Side-chain replacements in a nanobody against a soybean protein

The target is a reverse transcriptase zinc-binding domain-containing protein from Glycine subgenus Soja: MEGAAAVTQEDCFAKLWSIKVPSKIAIFAWRLIRDRLPTRHKLQRRQVQVADTSCPLCRVEEENAGHLFFHCSKIQPLWWEAMSWINLKGAAPLTPKMNFNQHMGLQVDGVRSNRWQCWWLALTWSIWKTRNSIVFSNASFDANKVFEDAIFILWTWLRNYEKGFTEHFNYWSSNIRQSFCTTRGLL

The starting nanobody, numbered sequentially along its chain, is: EVQLVESGGGLVQPGGSLRLSCAASGYAVSDWFNGWYRQAPGKGREFVAAIGDDGYIAYADSVKGRFTISRDNSKNTVYLQMNSLRAEDTAVYYCAAIDDDYDFPEYWGQGTQVTVSS

Modelled complex:
């Protein structure tokens, strides 16, 4: 989806730095959208010893960032579920940068865009943490844990950075869909 | 082993200038993300400026055109030139470095106070 906004490389990164998340998360996302994360494909190109370049989640396709975070068959259902919360439809962009720009530029009436922007960061970070636990700690993929961890870390960011957010996790997470919508958006 | 030491803070009048320095050891400033953050009393820490390992530079909107981040690889030092200072720039300024390892470990200096009196 080109041309929806005049997004440049500078505009993309300027938006990222304005999102109220911990600095390490912003840096992670910055590396993600620049295609600079140490995935197996990237490590092989750098001649780091990598015996297997397949995605550690699905073990079918090559691990690159577009696949790992957005197109992997193990990951796509998480995005479909989250997008249903805000009635979002559309083709998945091919690259992490295009995906970031699409979601950060959303202008949907009744959606709390700042929380959705933070959600994109929380879910991608949770995917990265899960991928690393599989690769380095011999963990198994658990889609529910990925999603629950993303919801929890989003809650910590809202608690720390969003003025007036005081909800306890258990009550808030039971109504997660409502967190992304204003009262008007719940129609 | 990674250490970041800020210097150059102080008291300055509105419209004045200061140059902050961040002397790094334990890594090469050309290899990592380096940035400046600030924290005003009673507020959270906020992003000010960053320079990436590829030379990409970013600024917070509130400082664009007034602040300039740079680095000197031979001195392993990151700088923040602050011009046209305003009272709202009063804060403790922190230098940060972030490794691109899997968990993105963060390293912070102790901070240097900048006070813009009016």

The site is mostly helical. It combines aromatic and aliphatic target residues, including Trp17, Ile27, Phe28, Trp30 and Trp128, with the basic Lys24, Arg31, Arg34 and Lys129. All complexes here are computed, and their effects on binding are estimated from those models, never measured. Each variant is made from the best design so far and compared with it.

1. Tyr102, in the binder's CDR3 loop, rests against target Asn132 and Phe136, and its backbone hydrogen-bonds to target Trp128. How does isoleucine in place of Tyr102 affect binding? Prediction: unfavourably; binding suffers. The variant has no reliable pose, so its contacts cannot explain the result. Tyrosine stays.

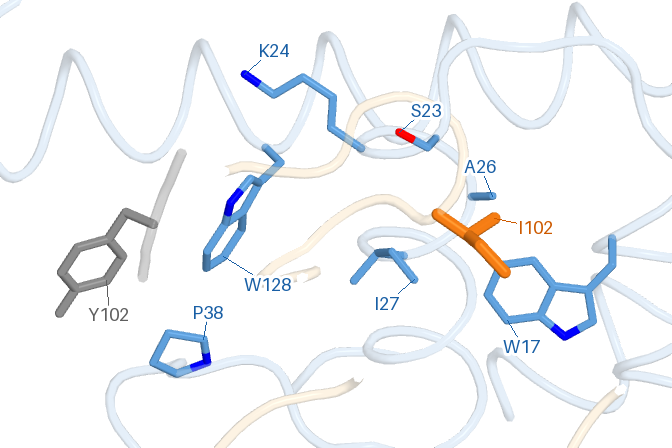
Isoleucine (orange) in place of Tyr102 (gray), laid onto the earlier pose, with target residues including Pro38 and Trp128 in blue. Each close-up shows one of several predicted models, with close polar atoms joined by dashes; the discussion ignores those that don't recur across predictions.

2. Asp100 in CDR3 lies against target Arg31. With leucine in place of Asp100, does the binder lose or gain affinity? Prediction: it gains affinity. Leucine keeps that contact. Binder Tyr37 gains a hydrogen bond to target Ser23, while binder Asp103 loses its backbone bond to target Lys24. Aspartate formed no salt bridge here, so a nonpolar group may better suit the arginine's hydrocarbon stem. Leucine is carried forward.

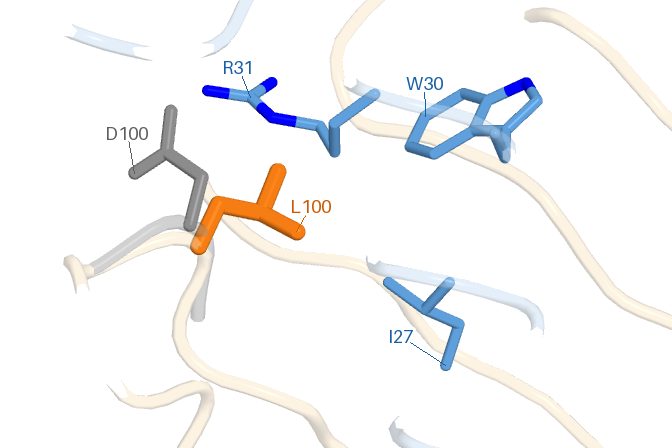
Leucine in place of Asp100, with target Ile27, Trp30 and Arg31.

3. Binder Leu100 now touches target Arg31. What would you expect from glutamine in place of Leu100? Prediction: expect weaker binding. No dependable pose emerges. Glutamine is uncharged but polar, which suggests that leucine's advantage lies in its hydrophobicity as well as the removal of charge. Leucine stays.

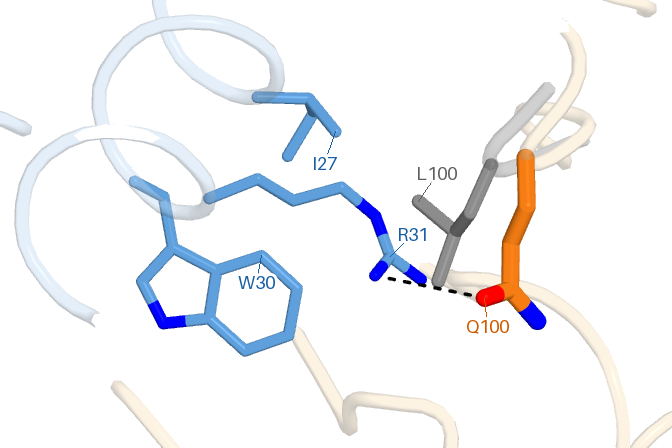
Glutamine in place of Leu100, with target Ile27, Trp30 and Arg31.

4. Glu106 in CDR3 leans on target Lys24 and hydrogen-bonds to its backbone. Does aspartate in place of Glu106 hold the target more firmly? Prediction: no, less firmly. The model cannot place this variant with confidence. Aspartate has the same charge but is one carbon shorter, so it may fall short of that backbone. Glutamate is kept.

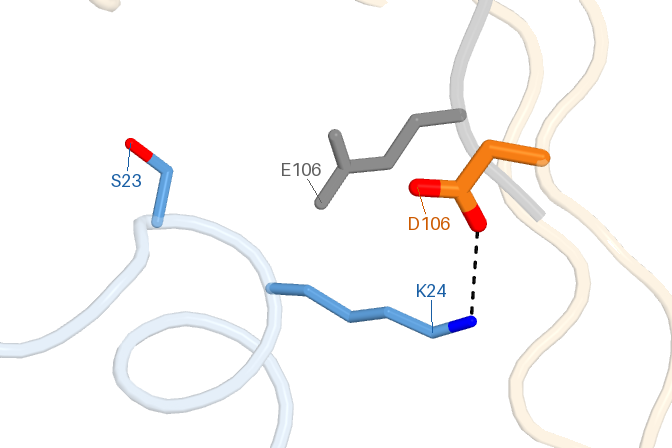
Aspartate in place of Glu106, with target Ser23 and Lys24.

5. With Leu100 present, binder Tyr102 touches target Pro38, Trp128, Asn132 and Phe136, making backbone hydrogen bonds to Trp128 and Asn132. Does isoleucine in place of Tyr102 improve affinity in this setting? Prediction: no, affinity is about steady. Isoleucine retains the Trp128 bond and the packing against Asn132 and Phe136, which may be enough here. The same replacement fared worse earlier, so its effect seems to depend on context. Tyrosine remains.

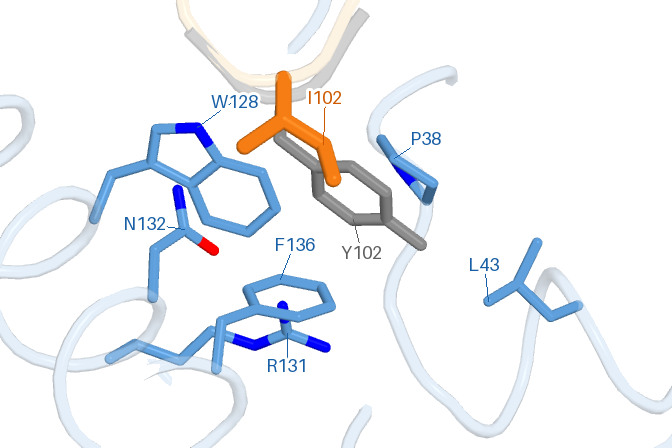
Isoleucine in place of Tyr102, with target Pro38, Trp128, Asn132 and Phe136.

6. Asp101 in CDR3 has no lasting contact with the target. How would you characterise serine in place of Asp101? Prediction: favourable; binding improves. Serine makes no lasting contact either, and binder Tyr102 loses its backbone bond to target Asn132, so the contacts do not account for the result. Serine is carried forward.

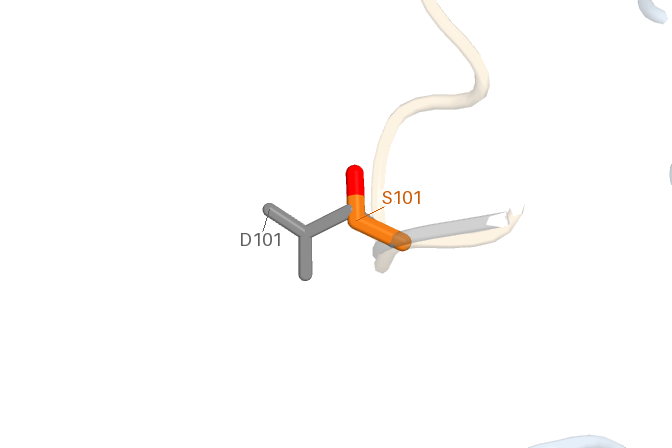
Serine in place of Asp101, with no target residue near enough to draw.

7. Phe104 in CDR3 nestles among target Ile27, Phe28, Arg31, Leu37 and Trp125. Is affinity lost or gained with tyrosine in place of Phe104? Prediction: it is lost. Tyrosine hydrogen-bonds to Arg31 and reaches target Lys24, but leaves Leu37. Binder Asp53 loses its salt bridge to Arg31, and binder Phe33 and Ile98 each give up some packing. The hydroxyl probably fits poorly in this largely nonpolar pocket and disturbs the arginine. Phenylalanine stays.

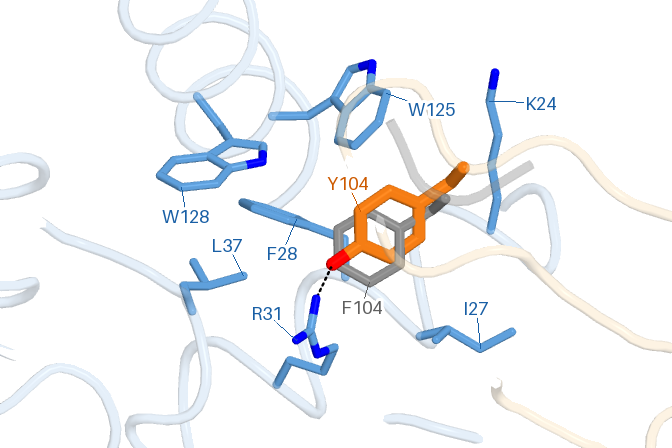
Tyrosine in place of Phe104, with target Lys24, Ile27, Phe28, Arg31, Leu37 and Trp125.

8. Ile98 in CDR3 contacts target Ser23 and Ile27. What should follow from threonine in place of Ile98? Prediction: expect much stronger binding. Threonine touches only Ile27, but the rest of the loop engages more closely. Binder Tyr102 and Asp103 regain backbone bonds to target Asn132 and Lys24 respectively, and binder Phe104 reaches Lys24. The smaller branched side chain may let CDR3 settle against the target. Threonine is carried forward.

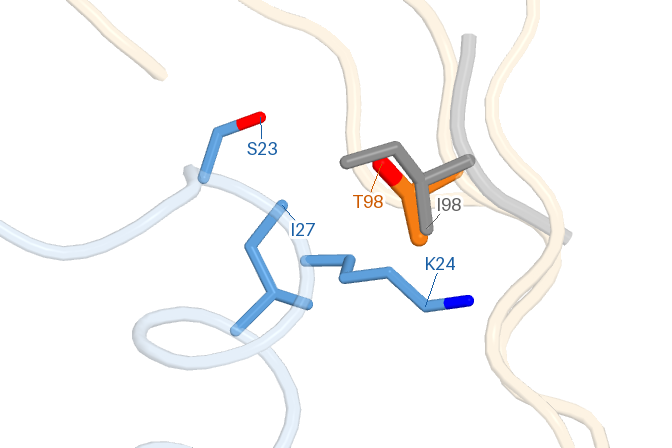
Threonine in place of Ile98, with target Ser23, Lys24 and Ile27.

9. Gly55 in CDR2 makes no regular target contact, while Asp103 in CDR3 forms a salt bridge with target Lys129 and a backbone bond to target Lys24. Is the target held more firmly with serine in place of Gly55 and asparagine in place of Asp103? Prediction: no, far less firmly. Serine adds no contact, and asparagine keeps only the backbone bond. Binder Tyr56 leaves target Trp17 and touches target Arg34. The lost charge pair or an altered CDR2 turn could be responsible; this variant cannot separate them. Neither replacement is kept.

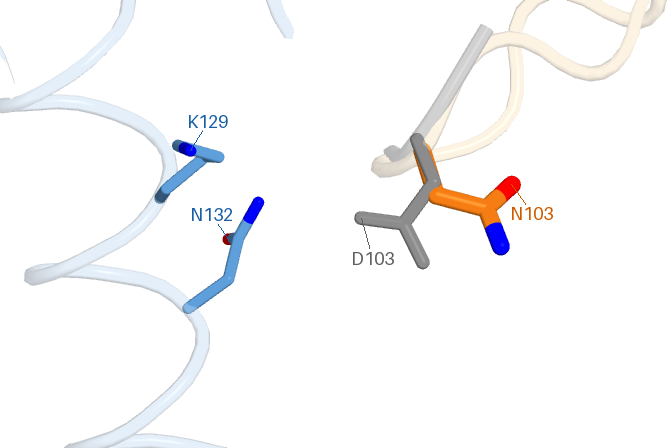
Asparagine in place of Asp103, with target Lys129 and Asn132.

10. Ala58 in CDR2 sits against target Trp17. Does glycine in place of Ala58 improve affinity? Prediction: no, affinity drops sharply. The contact disappears and the pose shifts. Binder Tyr56 also loses Trp17, and binder Asp53 loses its salt bridge to target Arg31, although binder Leu100 gains a backbone bond there. Alanine's methyl group probably helps seat CDR2 on the tryptophan ring. Alanine stays.

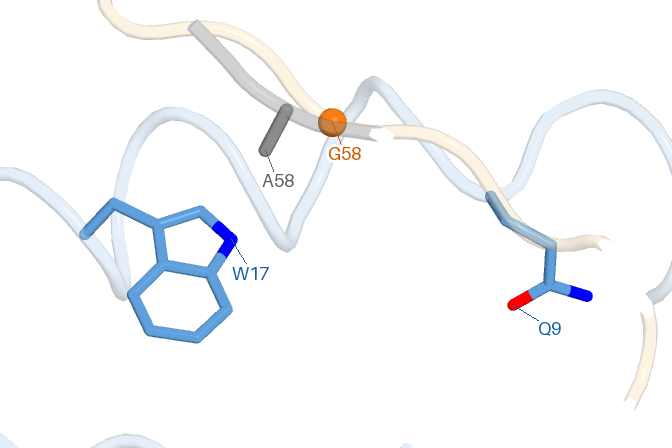
Glycine in place of Ala58, with target Gln9 and Trp17.

11. Asp54 in CDR2 forms salt bridges with target Arg34 and Arg36. What is the effect of glutamine in place of Asp54? Prediction: strongly unfavourable; binding suffers greatly. No trustworthy pose is found. A neutral amide cannot balance the arginines' charge, so a likely cause is the loss of an electrostatic anchor. Aspartate is retained.

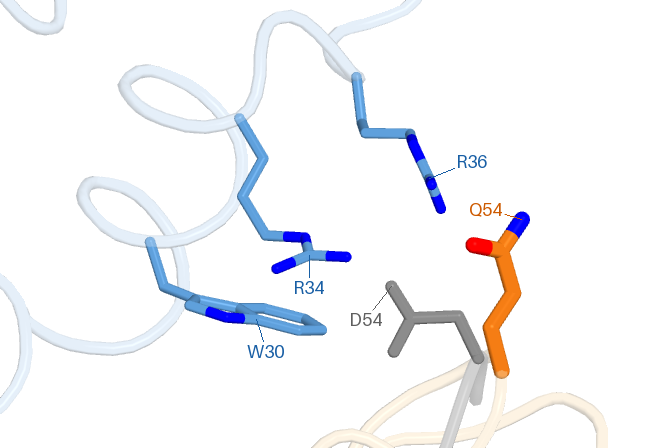
Glutamine in place of Asp54, laid onto the earlier pose, with target Trp30, Arg34 and Arg36.

12. Binder Phe104 now contacts target Lys24, Ile27, Phe28, Arg31, Leu37 and Trp125. Does tryptophan in place of Phe104 lose or gain affinity? Prediction: it loses a great deal. Tryptophan touches the same residues, but binder Tyr102 and Asp103 lose their backbone bonds to target Trp128 and Lys24 respectively. As with tyrosine, binder Leu100 gains a backbone bond to Arg31 while binder Asp53 loses its salt bridge. Both larger rings seem to fit only by displacing their neighbours. Phenylalanine stays.

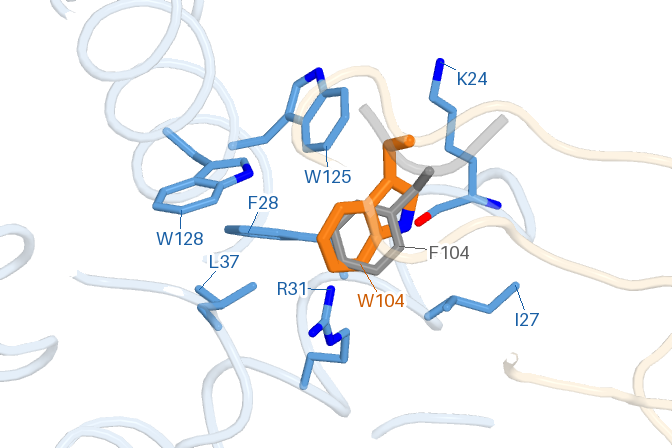
Tryptophan in place of Phe104, with target Lys24, Ile27, Phe28, Arg31, Leu37 and Trp125.

13. Gly52 in CDR2 only grazes target Trp30, and Pro105 in CDR3 has no sustained target contact. What would you expect from alanine in place of Gly52 together with threonine in place of Pro105? Prediction: expect stronger binding. Alanine packs against Trp30, while threonine remains clear of the target. The methyl may fill a small gap, but removing proline could also change the loop, so neither can be credited alone. Both are carried forward.

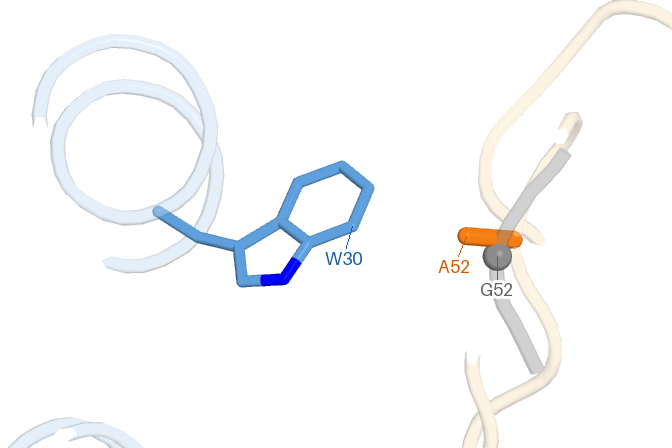
Alanine in place of Gly52, with target Trp30.

14. Trp32 in CDR1 has no persistent target contact, and binder Leu100 lies against target Trp30 and Arg31. Do tyrosine in place of Trp32 and aspartate in place of Leu100 give a firmer hold? Prediction: no, a looser one. Tyrosine adds no contact, and aspartate merely brushes Arg31. Binder Tyr56 loses target Trp17, and binder Phe104 loses target Lys24. This agrees with the earlier preference for leucine, though the CDR1 replacement may contribute. Neither is kept.

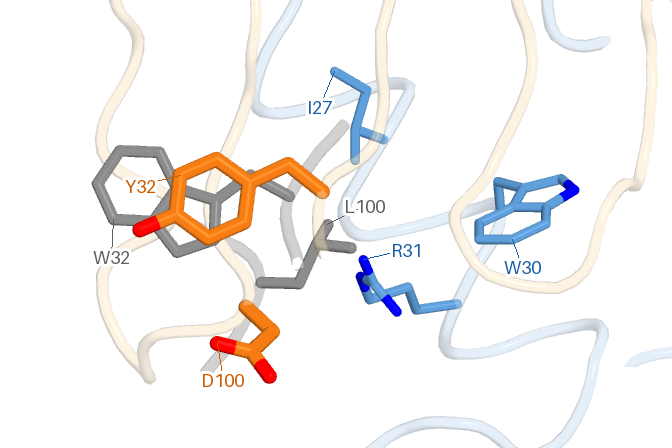
Aspartate in place of Leu100 and tyrosine in place of Trp32, with target Ile27, Trp30 and Arg31.

15. Asp53 in CDR2 forms a salt bridge with target Arg31. Does asparagine in place of Asp53 improve affinity? Prediction: no, affinity is roughly steady. Asparagine only skims target Trp30 and Arg31. The bridge appears dispensable here, so its loss alone may not explain the earlier setbacks in which it broke. Aspartate remains.

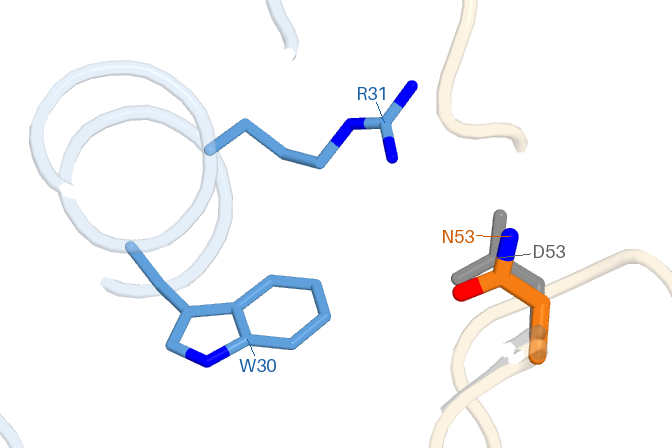
Asparagine in place of Asp53, with target Trp30 and Arg31.

16. Ser101 in CDR3 lightly touches target Pro38 and Trp128. How does glycine in place of Ser101 affect binding? Prediction: neutrally; binding is essentially unaltered. Glycine keeps a faint contact with Pro38, suggesting that the serine side chain adds little at the interface. Serine remains.

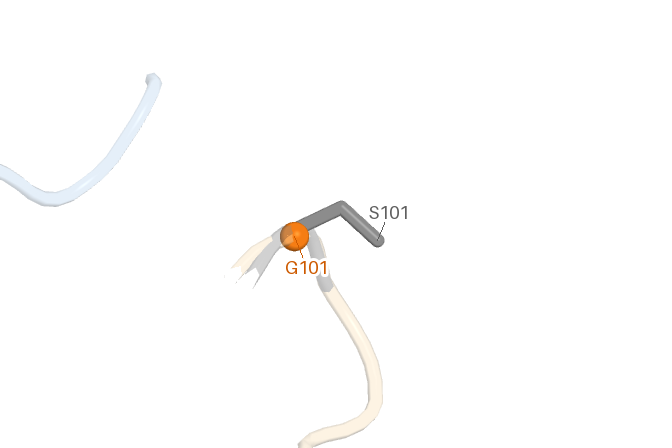
Glycine in place of Ser101, with no target residue near enough to draw.

The best design overall is variant 13, which carries Ala52, Thr98, Leu100, Ser101 and Thr105. Its interface is modelled with confidence, and it is predicted to bind far better than the starting nanobody.

Its sequence is: EVQLVESGGGLVQPGGSLRLSCAASGYAVSDWFNGWYRQAPGKGREFVAAIADDGYIAYADSVKGRFTISRDNSKNTVYLQMNSLRAEDTAVYYCAATDLSYDFTEYWGQGTQVTVSS

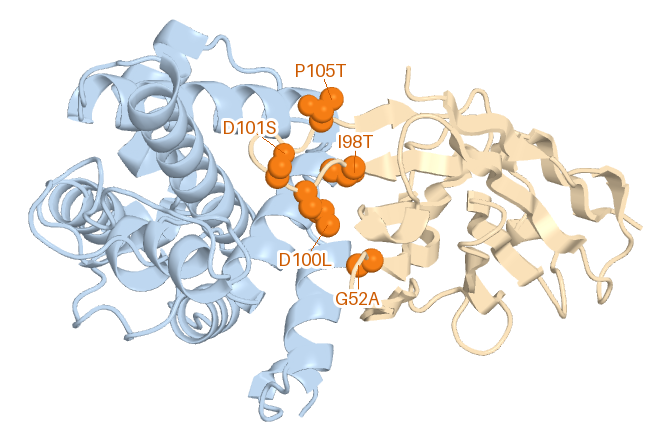
The final complex, with the target pale blue, the binder pale orange and side chains that differ from the start as orange spheres.

The predictions favour a binder that fits snugly against the target's nonpolar surfaces and meets its basic residues with acids. In CDR3, they favour phenylalanine at 104 for the pocket around target Phe28 and Trp125, a compact threonine at 98 beside target Ile27, and hydrophobic leucine at 100 against target Trp30 and Arg31. Binder Glu106 supplies the reach to the backbone of target Lys24. In CDR2, Asp54 pairs with target Arg34 and Ala58 rests on target Trp17, which binder Phe33, Phe47 and Tyr56 also cover. Binder Ala52 and Asp103 look useful, but each was changed only alongside another residue. Binder position 53 tolerates asparagine, 101 accepts serine or glycine, and 102 accepts isoleucine in only one of the settings tried.

The predictions argue against enlarging the ring at binder position 104, putting a polar side chain at 100, shortening the acid at 106, neutralising 54 or removing the methyl at 58.